Side-chain choices in a minibinder for Med11

The helical site on Mediator of RNA polymerase II transcription subunit 11 (Med11) from Candida glabrata mixes aliphatic and aromatic side chains with charged ones. A binder has to cover this long surface without crowding it or burying a charge that has no partner. Ours has 63 residues and meets it with two helices. The structures and binding effects are all computed, not measured, and may be mistaken.

Target: MSKSTLEQPEYVKERLESLAEVDRQLCSMLQEASQVAFTYGEVLRGNAMMKPQFQEHVSAFYSTLDNASGKLKKEIELLDENVGNRLLPINVNKKALGQDDDKLKEQMETLKEFLKTDNEETSTS

Starting binder: DSDDEEDKQIIKIVVAGLKSAKALLESRLAKLDDDNSAQRRKTRQMIRALQGSIDTIEEATAQ

Predicted complex (target, then binder):
Amino acid sequence: MSKSTLEQPEYVKERLESLAEVDRQLCSMLQEASQVAFTYGEVLRGNAMMKPQFQEHVSAFYSTLDNASGKLKKEIELLDENVGNRLLPINVNKKALGQDDDKLKEQMETLKEFLKTDNEETSTS
Amino acid sequence: DSDDEEDKQIIKIVVAGLKSAKALLESRLAKLDDDNSAQRRKTRQMIRALQGSIDTIEEATAQ
Repeated sequence: MSKSTLEQPEYVKERLESLAEVDRQLCSMLQEASQVAFTYGEVLRGNAMMKPQFQEHVSAFYSTLDNASGKLKKEIELLDENVGNRLLPINVNKKALGQDDDKLKEQMETLKEFLKTDNEETSTS
Repeated sequence: DSDDEEDKQIIKIVVAGLKSAKALLESRLAKLDDDNSAQRRKTRQMIRALQGSIDTIEEATAQ
């Protein structure tokens, strides 16, 4: 990537728009997490009718988390690519990003299996 | 066997997801220049919101 690209107003605008989208996705994720807490609390209090809503909010939480974390990792990687002419105040290494990504994906697959078990089992008995 | 145990595991996974998002933002905050106060402020604000969500869910499960 050339230096002229990094200084163009369109590049800066695209980065700000991408970060604004990440912010919007994180806000949606937090809204779903709040609903997870509420619906889970209702299930614990004996309101079993809230169980489907609990599961739906958990699913939406992970969908928004996956989208937001993917975009955020991309923006962090772009920040790393600009190291040559910018003062970066931290050590940038791959260990900070790679392990968390793999674990999140495994947790999402585990969650999908739990949600199938908690929903109607469609089995050919 | 019981729905309670599966629901508890689901909650632990949700909390882990929130903590993962928080760690990503902490990584971004550490890489942002001290002069970029607008982005640093937004990032810290979101980190606080994530921590608040973690606290709320952990409180609900302590009941």

Each trial makes substitutions in the reference, the best binder so far, and is compared with it.

Trial 1 is A60V, on the binder's second helix, and predicted binding is improved. Alanine only grazes target Leu44, while valine also brushes Ala37, Tyr40 and Gly41. The extra nonpolar cover may help, though these contacts are light. This variant becomes the reference.

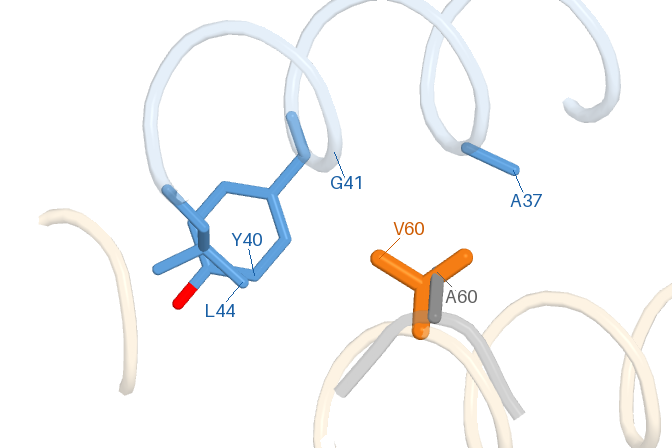
A60V beside target Ala37, Tyr40, Gly41 and Leu44, with the old side chain gray, the new one orange and target residues blue. Here and below, any dashes link polar atoms that lie close in one sampled model; the discussion ignores those that don't recur across predictions.

Trial 2 combines V14L, L25W and V60Y, and predicted affinity is far lower. On the first helix, binder Leu14 trades target Val58 for Val36, and Trp25 keeps target Leu26 but loses Leu72. Binder Tyr60 lies against target Ala37, Tyr40 and Gly41. The added bulk may fit poorly, but no single substitution can be blamed.

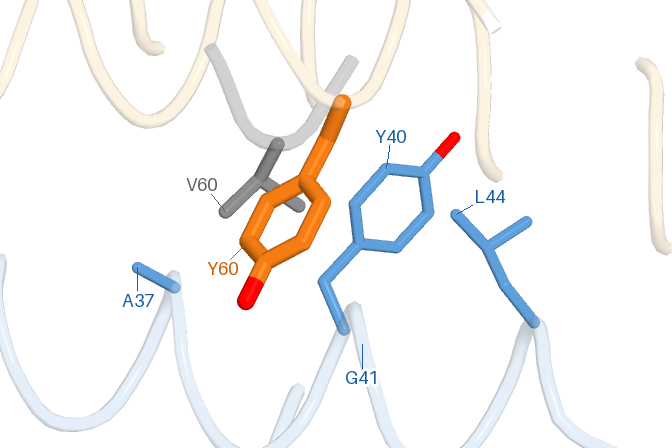
V60Y with target Ala37, Tyr40, Gly41 and Leu44.

With L50T in trial 3, predicted binding is essentially unchanged. Leucine rests on target Leu30, which the smaller, polar threonine hardly reaches, so close packing here seems dispensable.

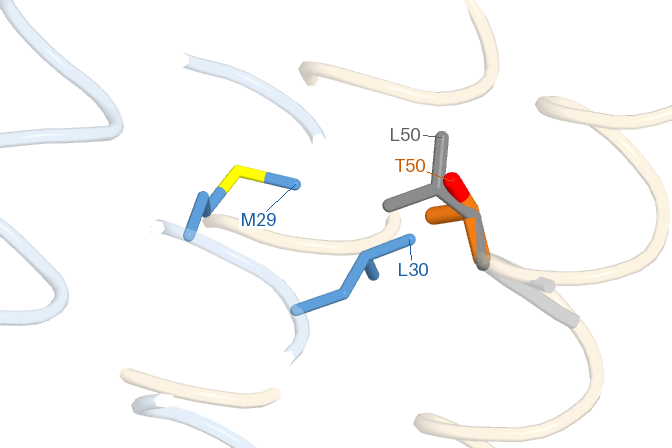
L50T with target Met29 and Leu30.

Trial 4 makes D7A, Q39G, M46N and L50V, and the predicted effect is neutral. Binder Ala7 gives up a salt bridge to target Lys51 but removes a negative charge near Asp118. Binder Asn46 hydrogen-bonds to target Asp23, while positions 39 and 50 loosen their contact with target Leu19 and Leu30, respectively. Gains and losses may cancel.

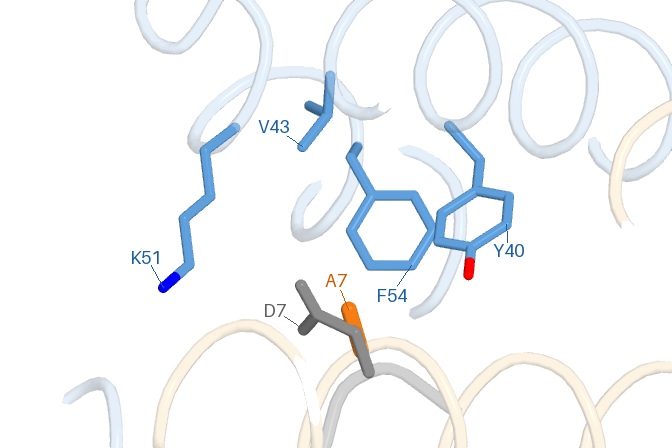
D7A with target Tyr40, Val43, Lys51 and Phe54.

I11L, L18Y and K31Y, in trial 5, leave predicted affinity about level. In a shifted pose, binder Leu11 loses target Phe54, and Tyr18 hydrogen-bonds to the backbone of target Ala33. Binder Tyr31 exchanges a salt bridge with target Asp80 for broader packing that includes Leu72, Ile90 and Val92.

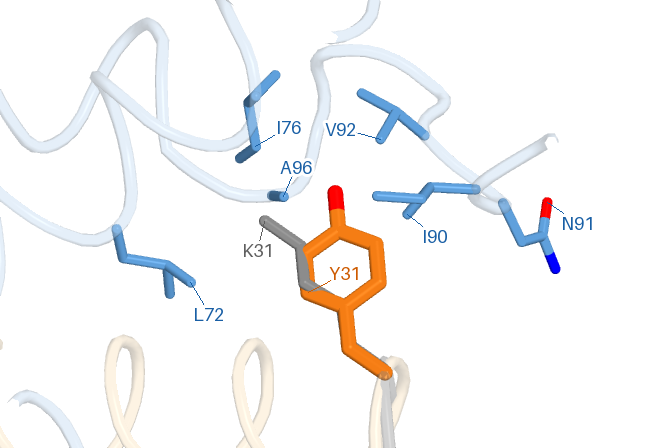
K31Y near target Leu72, Ile76, Ile90 and Val92, with the old binder overlaid on the new pose.

Trial 6 brings together I11L, V14F, R28L and T61I, with a strongly negative predicted effect. Binder Leu11 keeps that position's partners, Leu28 swaps target Leu19 for Leu72, and Ile61 leaves target Tyr40. Binder Phe14 adds target Ala33 and Val36, but nearby binder Asp7 and Ile10 lose packing. The ring may disturb the seating of the helix, although its effect is not isolated.

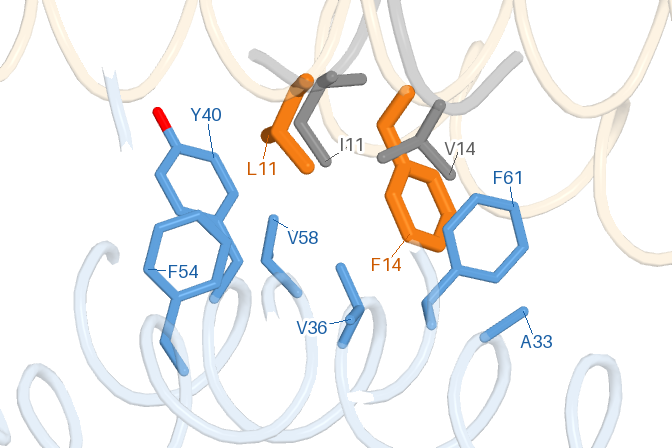
V14F and I11L with target Ala33, Val36, Tyr40, Phe54, Val58 and Phe61.

For D7A, I10A, L24M and M46N in trial 7, predicted binding is about the same. The bridge to target Lys51 again goes, and the hydrogen bond to Asp23 appears. Binder Ala10 retains only target Phe54, and Met24 keeps leucine's partners except target Ile76. The lost packing is apparently either inexpensive or compensated.

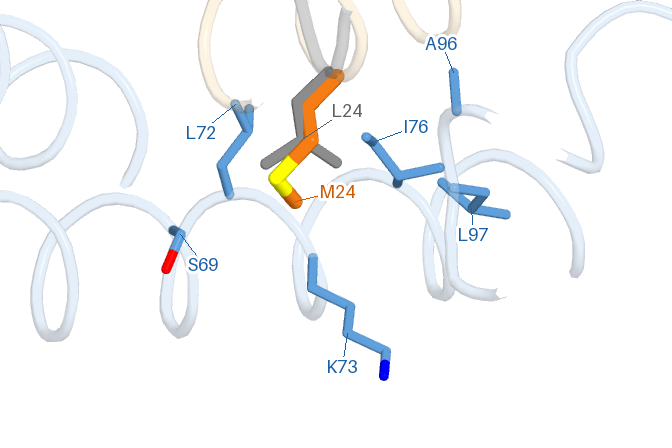
L24M with target Ser69, Leu72, Lys73 and Ile76.

Trial 8 introduces I13M, R28Y, A49I and V60Y, and predicted binding is reduced. Binder Met13 gains a backbone hydrogen bond to target Tyr62, Tyr28 adds target Leu72 and Leu79, and Ile49 settles on target Leu30. Binder Tyr60 covers target Ala37 and Tyr40, while binder Thr61 loses Tyr40. These mostly richer contacts do not explain the decline.

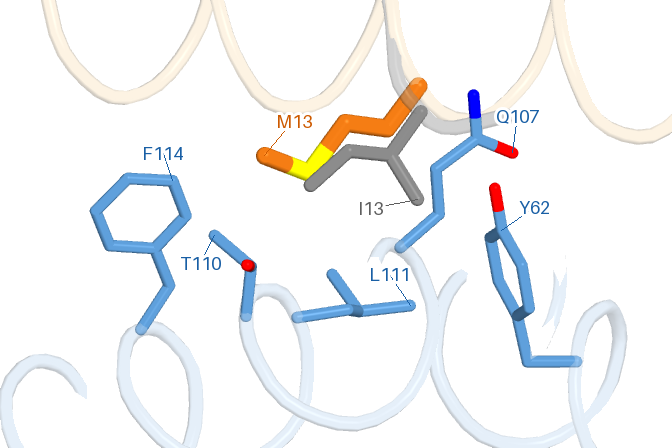
I13M with target Tyr62, Thr110, Leu111 and Phe114.

Trial 9 takes M46N alone, and predicted affinity holds roughly steady. Methionine lies across target Leu26 and Leu30, whereas asparagine keeps Leu26 and hydrogen-bonds to Asp23. At this boundary between nonpolar and charged surface, either chemistry seems acceptable.

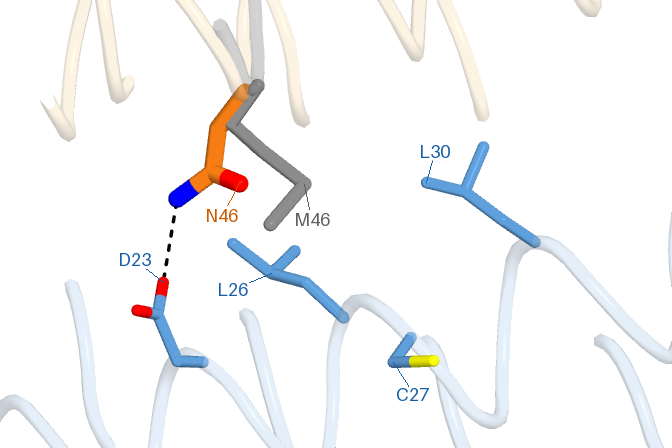
M46N with target Asp23, Leu26, Cys27 and Leu30.

R28V, in trial 10, has no appreciable predicted effect. Valine keeps target Ile76 and loses Leu19, suggesting that arginine's length and charge bring little net benefit here.

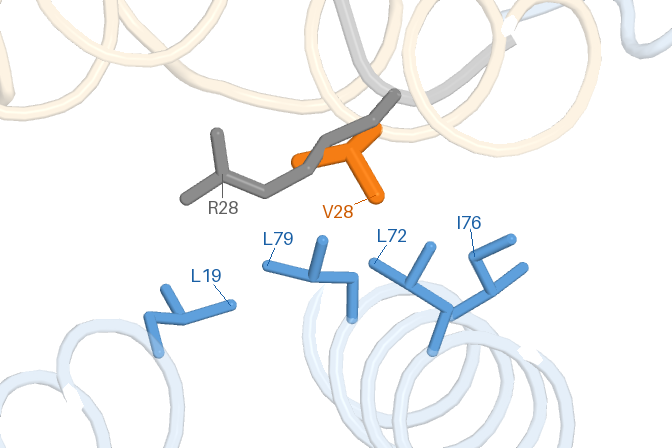
R28V with target Leu19, Leu72, Ile76 and Leu79.

Trial 11 makes E6V, V14R, L25F and V60D, and predicted binding is greatly reduced. No reliable pose emerges, so the new contacts are unknown. In the reference, binder Val14 sits against target Val58 and Phe61, and Val60 also faces largely nonpolar surface. Charges would plausibly be costly in those places, but the other substitutions could contribute.

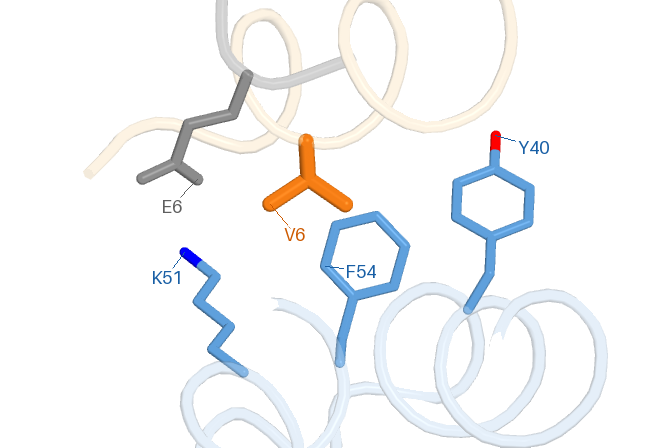
E6V and target Tyr40, Lys51 and Phe54, with the old binder overlaid on the new pose.

With Q9K, V14I, Q39A and A49R in trial 12, predicted affinity is lower. Binder Lys9 loses target Phe114, Ala39 loses a faint contact with target Leu19, and Arg49 lies on target Leu30. Binder Ile14 keeps valine's partners and adds target Tyr62. Crowding at 14, lost packing at 9 or a charge beside leucine could each be responsible.

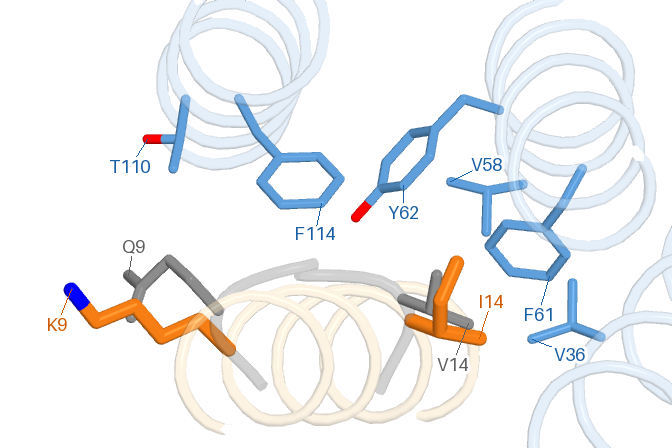
V14I and Q9K with target Val58, Phe61, Tyr62 and Phe114.

Trial 13 is D7S, and the predicted effect is negative. Serine loses the salt bridge to target Lys51 and only skims Tyr40, Lys51 and Phe54. Alanine also lacks the bridge, yet packs against both rings and is tolerated in combinations. The cost may therefore come from losing the bridge and the packing together.

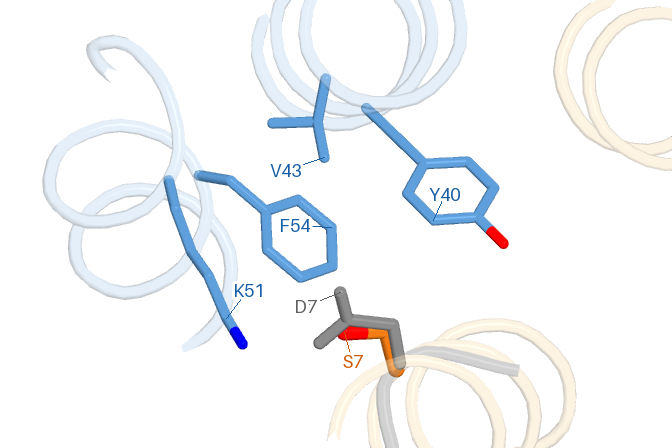
D7S with target Tyr40, Val43, Lys51 and Phe54.

In trial 14, N36D leaves predicted binding effectively unchanged. This binder position lies in the connecting loop, and neither side chain makes lasting contact with the target. The reference still carries only A60V.

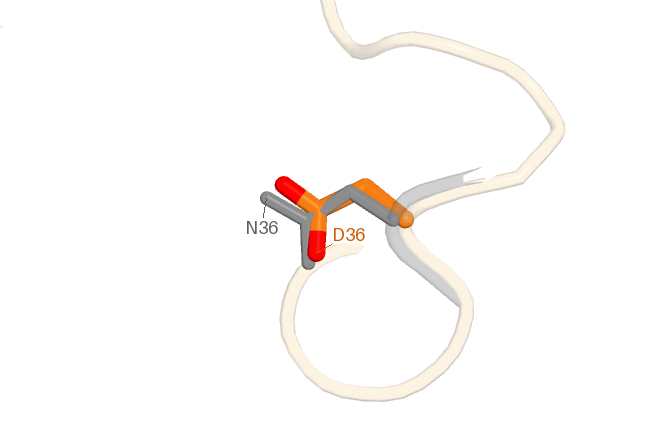
N36D, with no target residue near enough to draw.

Trial 15 combines I11V, I13G, A21F and A49N, and predicted affinity is slightly higher. Binder Ala21 scarcely reaches target Met29 and Leu65, whereas phenylalanine packs against both, along with Leu26, Ala68, Ser69 and Leu72. Binder Val11 keeps target Tyr40 and Phe54, Gly13 trades side-chain packing for a backbone hydrogen bond to target Tyr62, and Asn49 remains marginal. Filling the nonpolar space at 21 is an attractive explanation, but the pose shifts and the substitutions are not separated. All four pass into the reference.

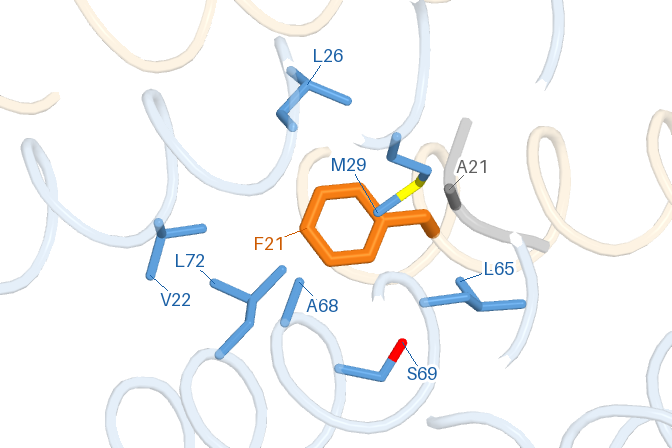
A21F with target Leu26, Met29, Leu65, Ala68, Ser69 and Leu72.

Trial 16 makes R28F, D35A and V60A, with a slightly positive predicted effect. Binder Arg28, now bridging to target Glu75 and touching Ile76, gives way to a ring that meets both and adds Leu19, Leu72 and Leu79. Binder Ala35 stays clear of the target, as the aspartate does. Binder Ala60 releases target Tyr40, which binder Thr61 takes up. The ring's nonpolar packing may outweigh the lost bridge, though the gain belongs to the set, which is carried forward.

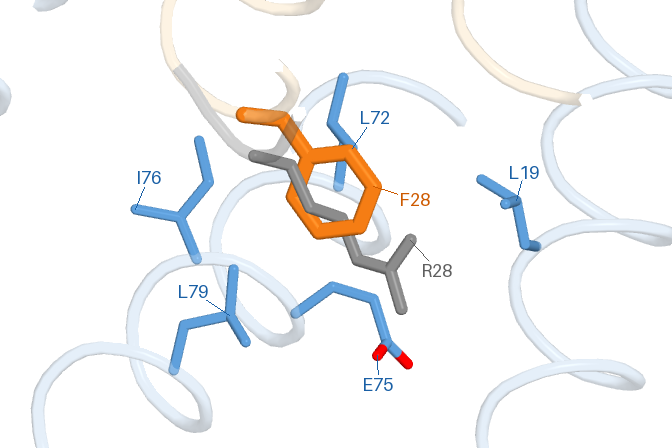
R28F with target Leu19, Leu72, Glu75, Ile76 and Leu79.

This variant is the best of the series, with predicted affinity far higher than that of the starting binder. It carries I11V, I13G, A21F, R28F, D35A and A49N, with position 60 back at alanine.

Final binder: DSDDEEDKQIVKGVVAGLKSFKALLESFLAKLDDANSAQRRKTRQMIRNLQGSIDTIEEATAQ

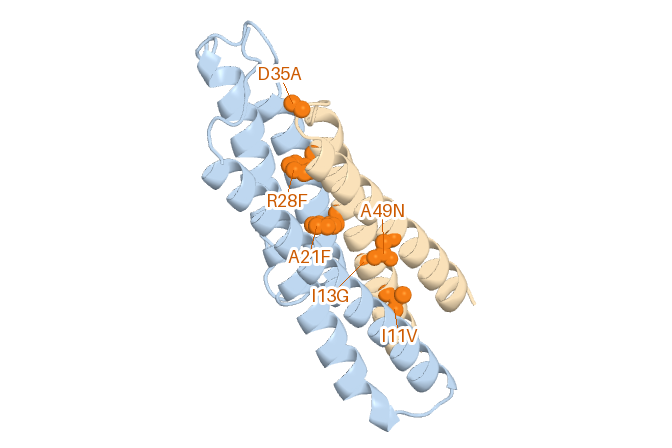
The final complex, with the target pale blue, the binder pale orange and side chains that differ from the start as orange spheres.

For this target, the predictions favor a continuous nonpolar face on the binder's first helix. Aliphatic residues at 10, 11, 14 and 18 meet the region of target Tyr40, Phe54 and Phe61. Farther along, binder Phe21 and Phe28, with Leu24 and Leu25, cover the leucine-rich surface around target Leu72, though both rings are supported only in combinations. Salt bridges flank this face, from binder Asp7 to target Lys51 and from binder Lys31 to target Asp80. The second helix adds packing along target Leu19 to Tyr40 and accepts polar residues at 46 and 50.

The predictions disfavor serine at binder position 7. They also argue for keeping valine at 14 and alanine or valine at 60, since every variant with a larger or charged residue at either position has lower predicted affinity, although always alongside other substitutions.